A phenylalanine on one helix of the target, a rhodanese domain-containing protein from Campylobacterota, lies among aromatic and aliphatic side chains at the site where a 124-residue nanobody is modelled to bind.

The target sequence is MKKIIFIMMIGVSLMAQFKTISTSDVEQIVKDGKIAIIDIRRADEFKQYGTIKGSHKLTFFDSKGAYDIQKWMAKFTKIVKTKDTPFVLVCAHANRTKAVGRFLNENGYTNVQELDGGINYGWIDKGKKTVK

The starting nanobody is QVQLQESGGGLVQAGGSLKLSCTASGLTSNLVAMGWFRQIARKKREFVASIWVLTGVTNYLDSVKGRFIISRDDAKNTLYLQMNSLKPEDTAVYYCAAKEGLGGLRTGTVKIYWGQGTQVTVSS

Modelled complex:
């Protein structure tokens, strides 16, 4: 009952597509500079590994895995201004971005994307540069 | 402690209207959605309507679209269900529900909170 009611309570997610995109797709996004890249890692991860050029640093989970949805969304909506605005989520290995991306997709965002493998597997391990 | 309290149920004739209220306490900044469910006797609880807290996006069971209107007063932390053009098949116990959290491995499971229910009876 709880699982079925949970899915039905949030309504049918009819149209929104949560996409995993490639390293080369993100390279093009960086080059074009038109689509926001939002890195949801912790500050210690930014300091240690850097970020993809042009990324917005917007930590979602703290070191204990806790979060504050309303506080995060207040900052996120200053970057992603409409439900149709495309954006790319990035974390270390694409686990945190799946959780946040599904939430945003269920909350009416229609153009949610994440980097395949996250910044570690999908960028750094493929020899792409970060900035500090 | 999260508490949800429904009110506004009762007996009404077919074609009539009722407005349900649900007051909430103890909800956190991780509240993401609220909604109404109903349980017809000896059936599974079924979804009726929902509202996303941060965006106001609503969803409805097909059979209630155009007749029921979900709304929320953020200042009073109160969820409403305006039920118009009521039919005998709308007779049920109506439950308020609230969803907190994203779910997933890092932060624990999503939490669904339920009220005690309020009876709506629609007579012919």

All structures and effects here come from computation, not from experiment. Residues are numbered sequentially along each chain, not by an antibody scheme, and the parent sequence is always the best design so far.

Do L102P, G103L and R106N in CDR3 improve predicted binding, or are they a liability? They're a liability. Binder L102 nestles against target F60, F61, Y67, I69 and F103, with a backbone hydrogen bond to Y67, while the other two positions make no steady contact. The mutant has no reliable pose; proline may distort the loop, but its effect is not isolated.

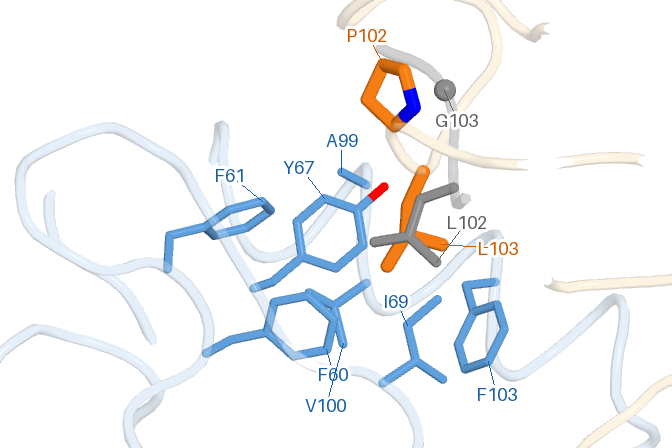
L102P and G103L are shown near target F60, F61, Y67 and F103, with old side chains gray, new ones orange and target residues blue. The close-ups each come from a single predicted structure, whose polar contacts are dashed; the text goes by what most predictions agree on, which may be fewer bonds.

Would the binder be expected to bind better or worse after G35N in CDR1 and L102F in CDR3? Worse, apparently. Binder G35 has no steady target contact, and the new contacts are uncertain. Phenylalanine may be too bulky for the leucine's hydrophobic niche, or asparagine may crowd the nanobody's own fold.

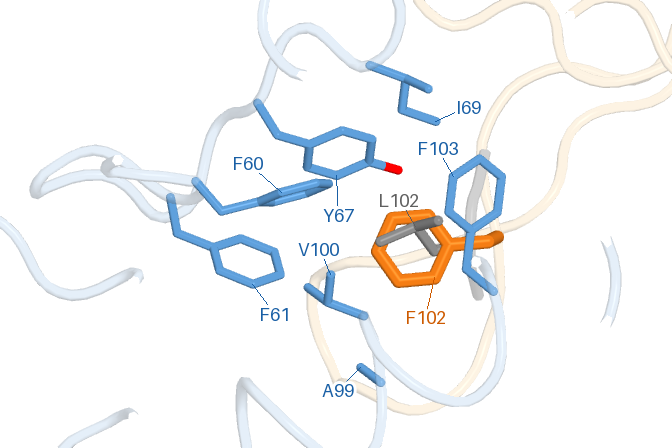
L102F is shown among target F60, F61, Y67, I69 and F103.

Do V32I in CDR1 and R106Q and T107L in CDR3 reduce the binder's affinity? Yes, predicted affinity seems to decrease. Of these positions, only V32 steadily touches the target, at F103. Isoleucine might overfill that space, but with no dependable model the cause stays open.

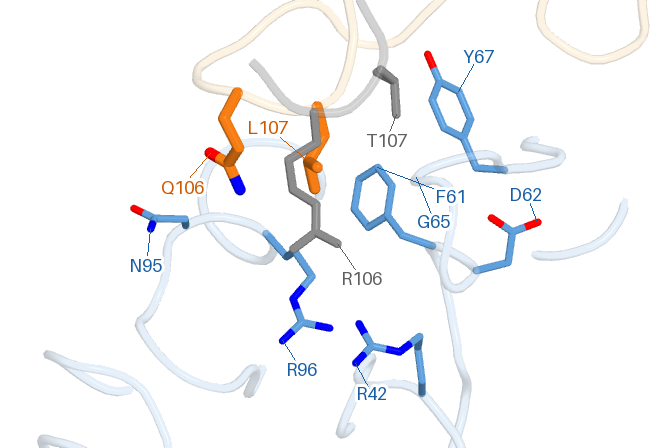
T107L and R106Q appear near target F61, D62, Y67 and R96.

What would you expect N30Q in CDR1 to do to the strength of binding, if anything? Probably weaken it, by the prediction. Binder N30 rests against target Y67 and I69 and hydrogen-bonds to their backbone. The mutant cannot be placed reliably, but glutamine's extra methylene plausibly pushes the amide out of register.

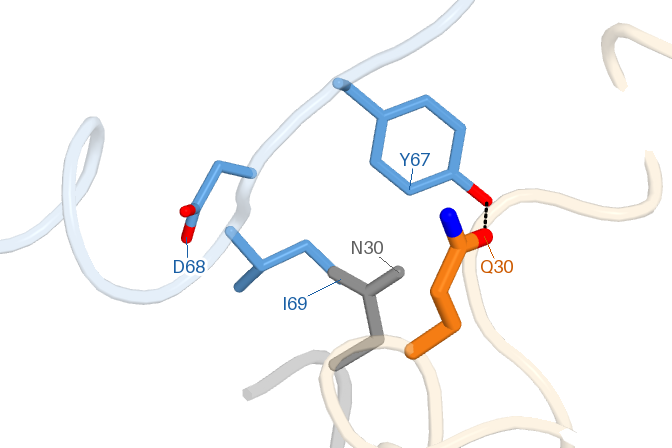
N30Q is shown beside target Y67, D68 and I69.

Does T55S in CDR2 disrupt association with the target? No, association is predicted to be promoted. Binder T55 touches target K83 and N107 and hydrogen-bonds to N107; serine keeps only the packing against N107. Meanwhile, binder L54 gains contact with target F103, and binder L105 with target A99, so losing the methyl may let the loops settle. T55S is carried forward.

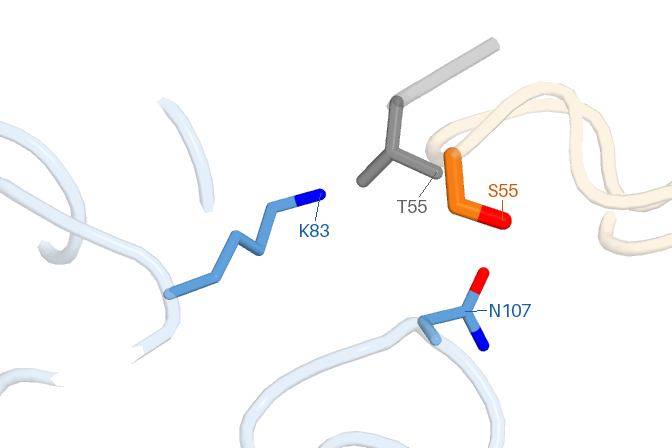
T55S is shown with target K83 and N107.

Do S50G in CDR2 and A98V and L102I in CDR3 improve predicted binding, or are they a liability? They're a serious liability. Binder S50 and A98 lack steady target contacts, whereas L102 now also reaches target A99. No trustworthy pose emerges. Isoleucine's branching near the backbone may fit poorly, though the other mutations could disturb the loops' support.

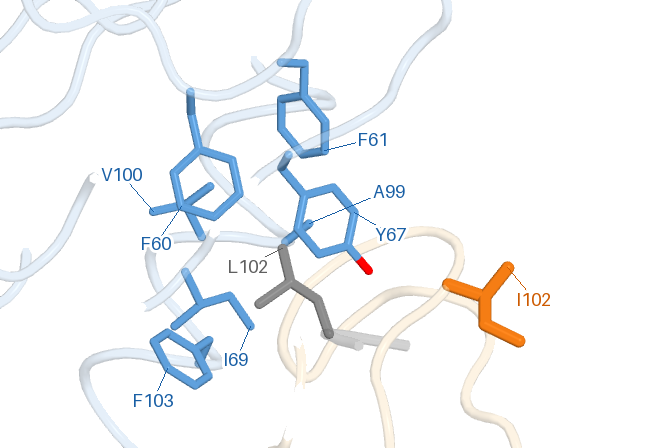
L102I is laid onto the parent's pose among target F60, F61, Y67, A99 and F103.

Would the binder bind better or worse after L54T in CDR2? Neither; it is predicted to be similar. Threonine keeps leucine's contact with target M73, loses F103 and hydrogen-bonds to N107. Binder S55 also gains a hydrogen bond to target N107, and binder L31 a backbone one to target Q70. Polar gains seem to offset lost packing, and the parent sequence stays.

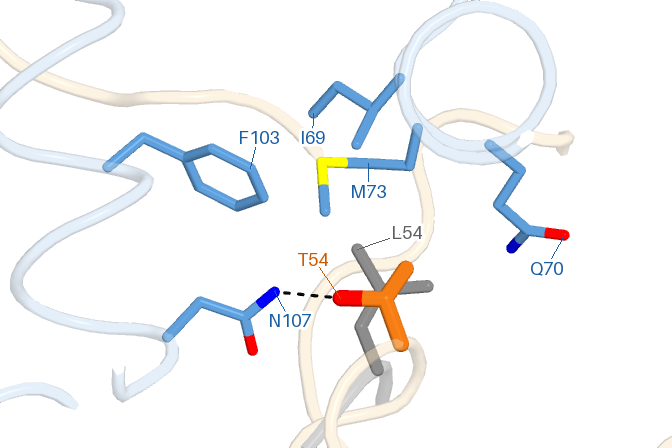
L54T is shown near target M73, F103 and N107.

Does L54Y reduce the binder's affinity? No, computed affinity seems to increase. Tyrosine retains target M73 and F103, adds I69 and N107, hydrogen-bonds to the Q70 backbone and makes a backbone hydrogen bond with K83. A large ring with a polar tip appears to suit this partly hydrophobic hollow. Elsewhere, binder K99 regains its starting salt bridge with target E106, and binder L105 leaves target A99. L54Y is kept.

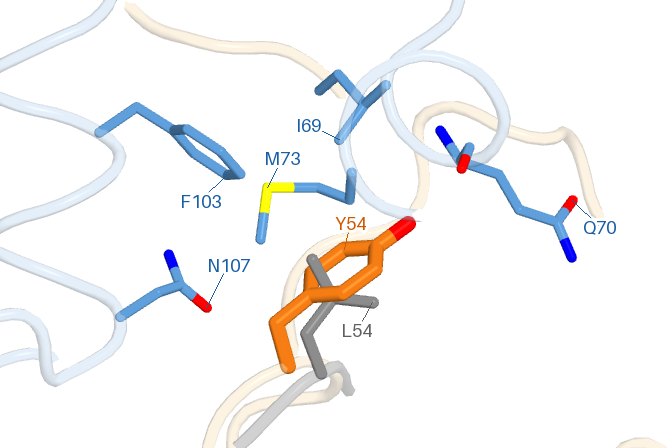
L54Y is shown among target I69, Q70, M73, F103 and N107.

What would you expect W52L in CDR2 and L105A in CDR3 to do to binding? Probably strengthen it, according to the model. Binder W52 lies against target I10, E106 and N107, but leucine touches only I10, and binder K99 loses its salt bridge. Position 105 has no steady contact before or after. These contacts do not explain the gain. Both mutations join the parent sequence.

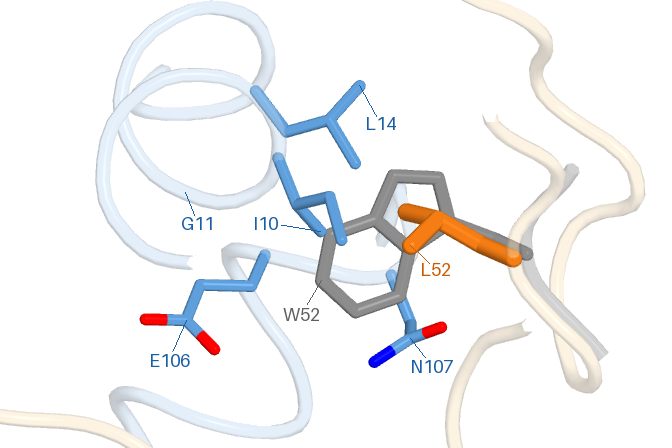
W52L appears beside target I10, L14, E106 and N107.

Does L52G disrupt association with the target? Yes, predicted association is severely disrupted. Glycine removes the side chain that meets target I10 and may loosen CDR2. No convincing pose remains, so it is an inference that this position needs some hydrophobic bulk.

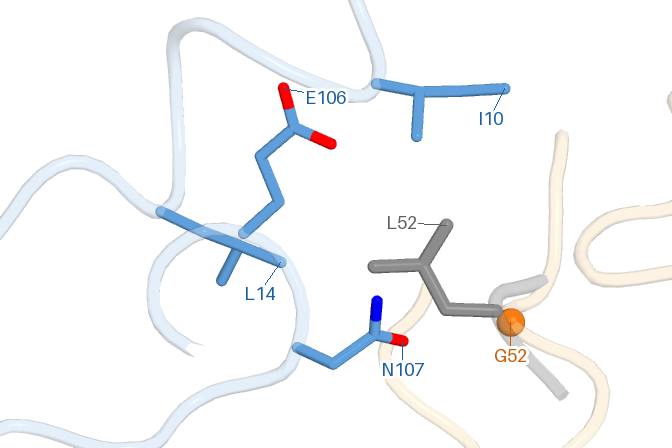
L52G is overlaid on the parent's pose near target I10, L14, E106 and N107.

Does G101S in CDR3 improve predicted binding, or is it a liability? It's a major liability. Binder G101 only grazes target Y67 and I69, and the mutant's placement is uncertain. There may be no room for a side chain, or the loop may need a backbone shape that favors glycine.

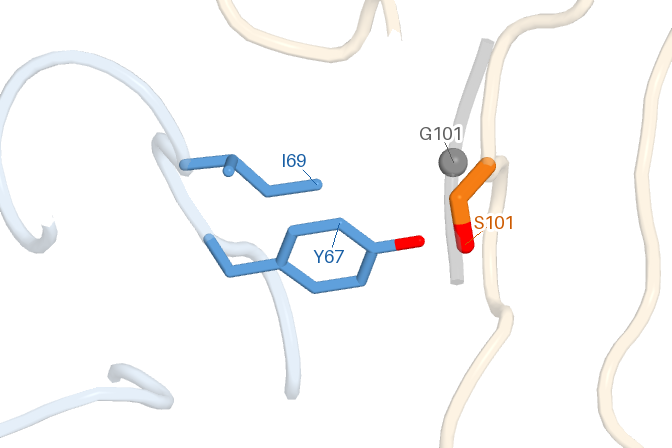
G101S is laid onto the parent's pose beside target Y67 and I69.

Would the binder be expected to bind better or worse after Y54L and N59L in CDR2 and K99M in CDR3? Much worse, apparently. Binder Y54 gives up its ring and hydroxyl, while N59 had only brushed target M9, and K99 had leaned on target F6. The new contacts are unresolved. Undoing the helpful tyrosine probably contributes, but earlier designs tolerate leucine, so the other mutations may matter too.

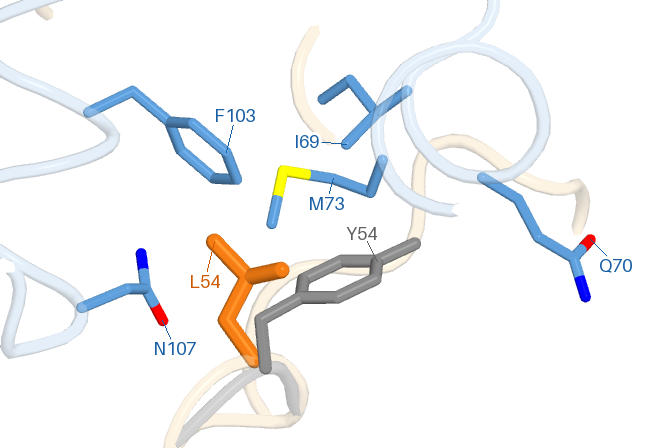
Y54L is superimposed on the parent's pose among target I69, M73, F103 and N107.

Do V57K in CDR2 and T107P and T109S in CDR3 reduce the binder's affinity? No, modelled affinity seems to increase. Binder K57 hydrogen-bonds to target S13, where valine had no steady contact. Position 107 still has none, and 109 still skims target Y67. Binder framework residues R45 and W114 now meet target M1. The broader interface may explain the gain, though no single mutation can be credited. All three are kept.

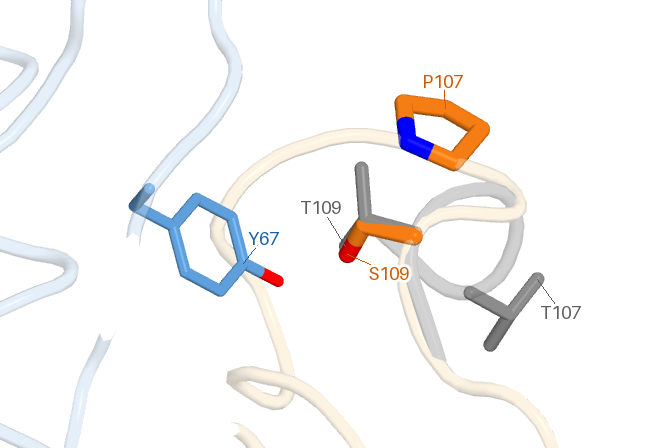
T107P and T109S are shown near target Y67, with the old binder laid onto the new pose.

What would you expect Y54E to do to the strength of binding? Probably weaken it greatly, as computed. The tyrosine ring fits against target I69, M73, F103 and N107. Glutamate yields no credible pose, plausibly because it sacrifices that packing and brings a charge into largely nonpolar surroundings.

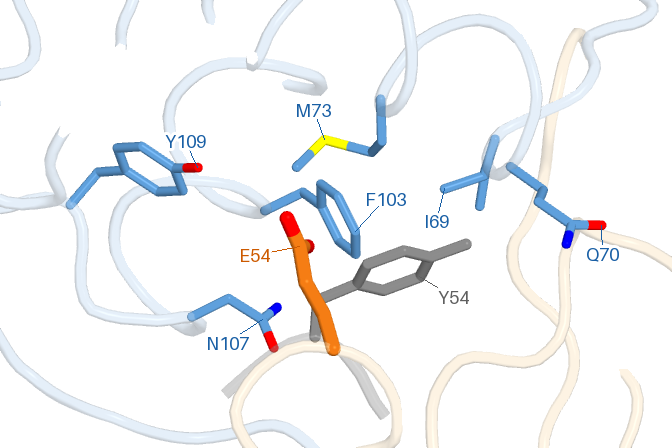
Y54E is laid onto the parent's pose among target I69, Q70, M73, F103 and N107.

Do S29A, L52I and L102K, one in each CDR, disrupt association? Yes, association is predicted to suffer badly. Alanine lacks the hydroxyl of binder S29, which hydrogen-bonds to target D68; isoleucine reshapes the side chain facing target I10; and lysine puts a charge by target F60, F61 and F103. That charge is a likely culprit, but the mutations are not separated and the pose is unreliable.

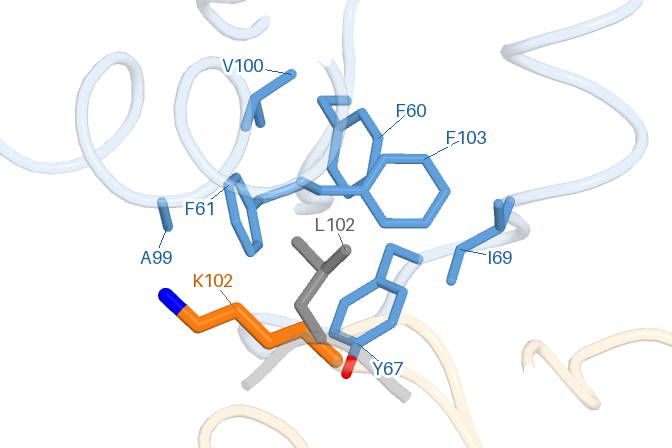
L102K is overlaid on the parent's pose among target F60, F61, Y67 and F103.

The best design combines W52L, L54Y, T55S, V57K, L105A, T107P and T109S. It has a confidently modelled interface and is predicted to bind far better than the start.

Its sequence is QVQLQESGGGLVQAGGSLKLSCTASGLTSNLVAMGWFRQIARKKREFVASILVYSGKTNYLDSVKGRFIISRDDAKNTLYLQMNSLKPEDTAVYYCAAKEGLGGARPGSVKIYWGQGTQVTVSS

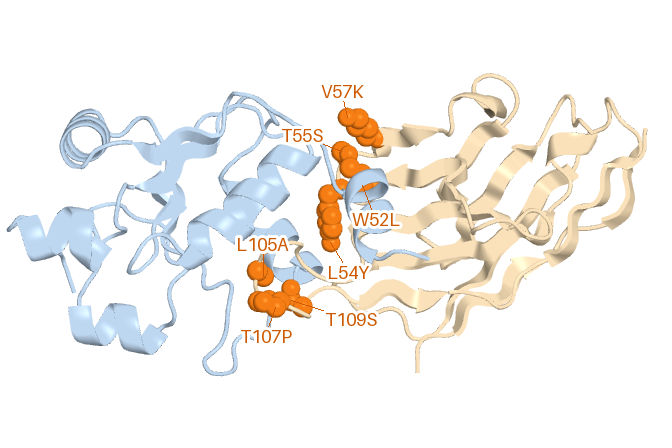
The final complex shows the target in pale blue and the binder in pale orange, with side chains that differ from the start as orange spheres.

The predictions favor a binder that surrounds target F103 with tyrosine at 54, leucine at 102 and valine at 32. Binder S29 and N30 supply hydrogen bonds along target Y67 to Q70. Binder L52, K57, K99 and I112, with framework F37, R45, F47 and W114, cover the target's mostly hydrophobic N-terminal stretch. Small residues are preferred at 55 (serine) and 101 (glycine). The predictions argue against lengthening binder N30, stripping the side chain from 52 or placing an acid at 54. Replacing L102 also looks risky, although every such design carries other mutations.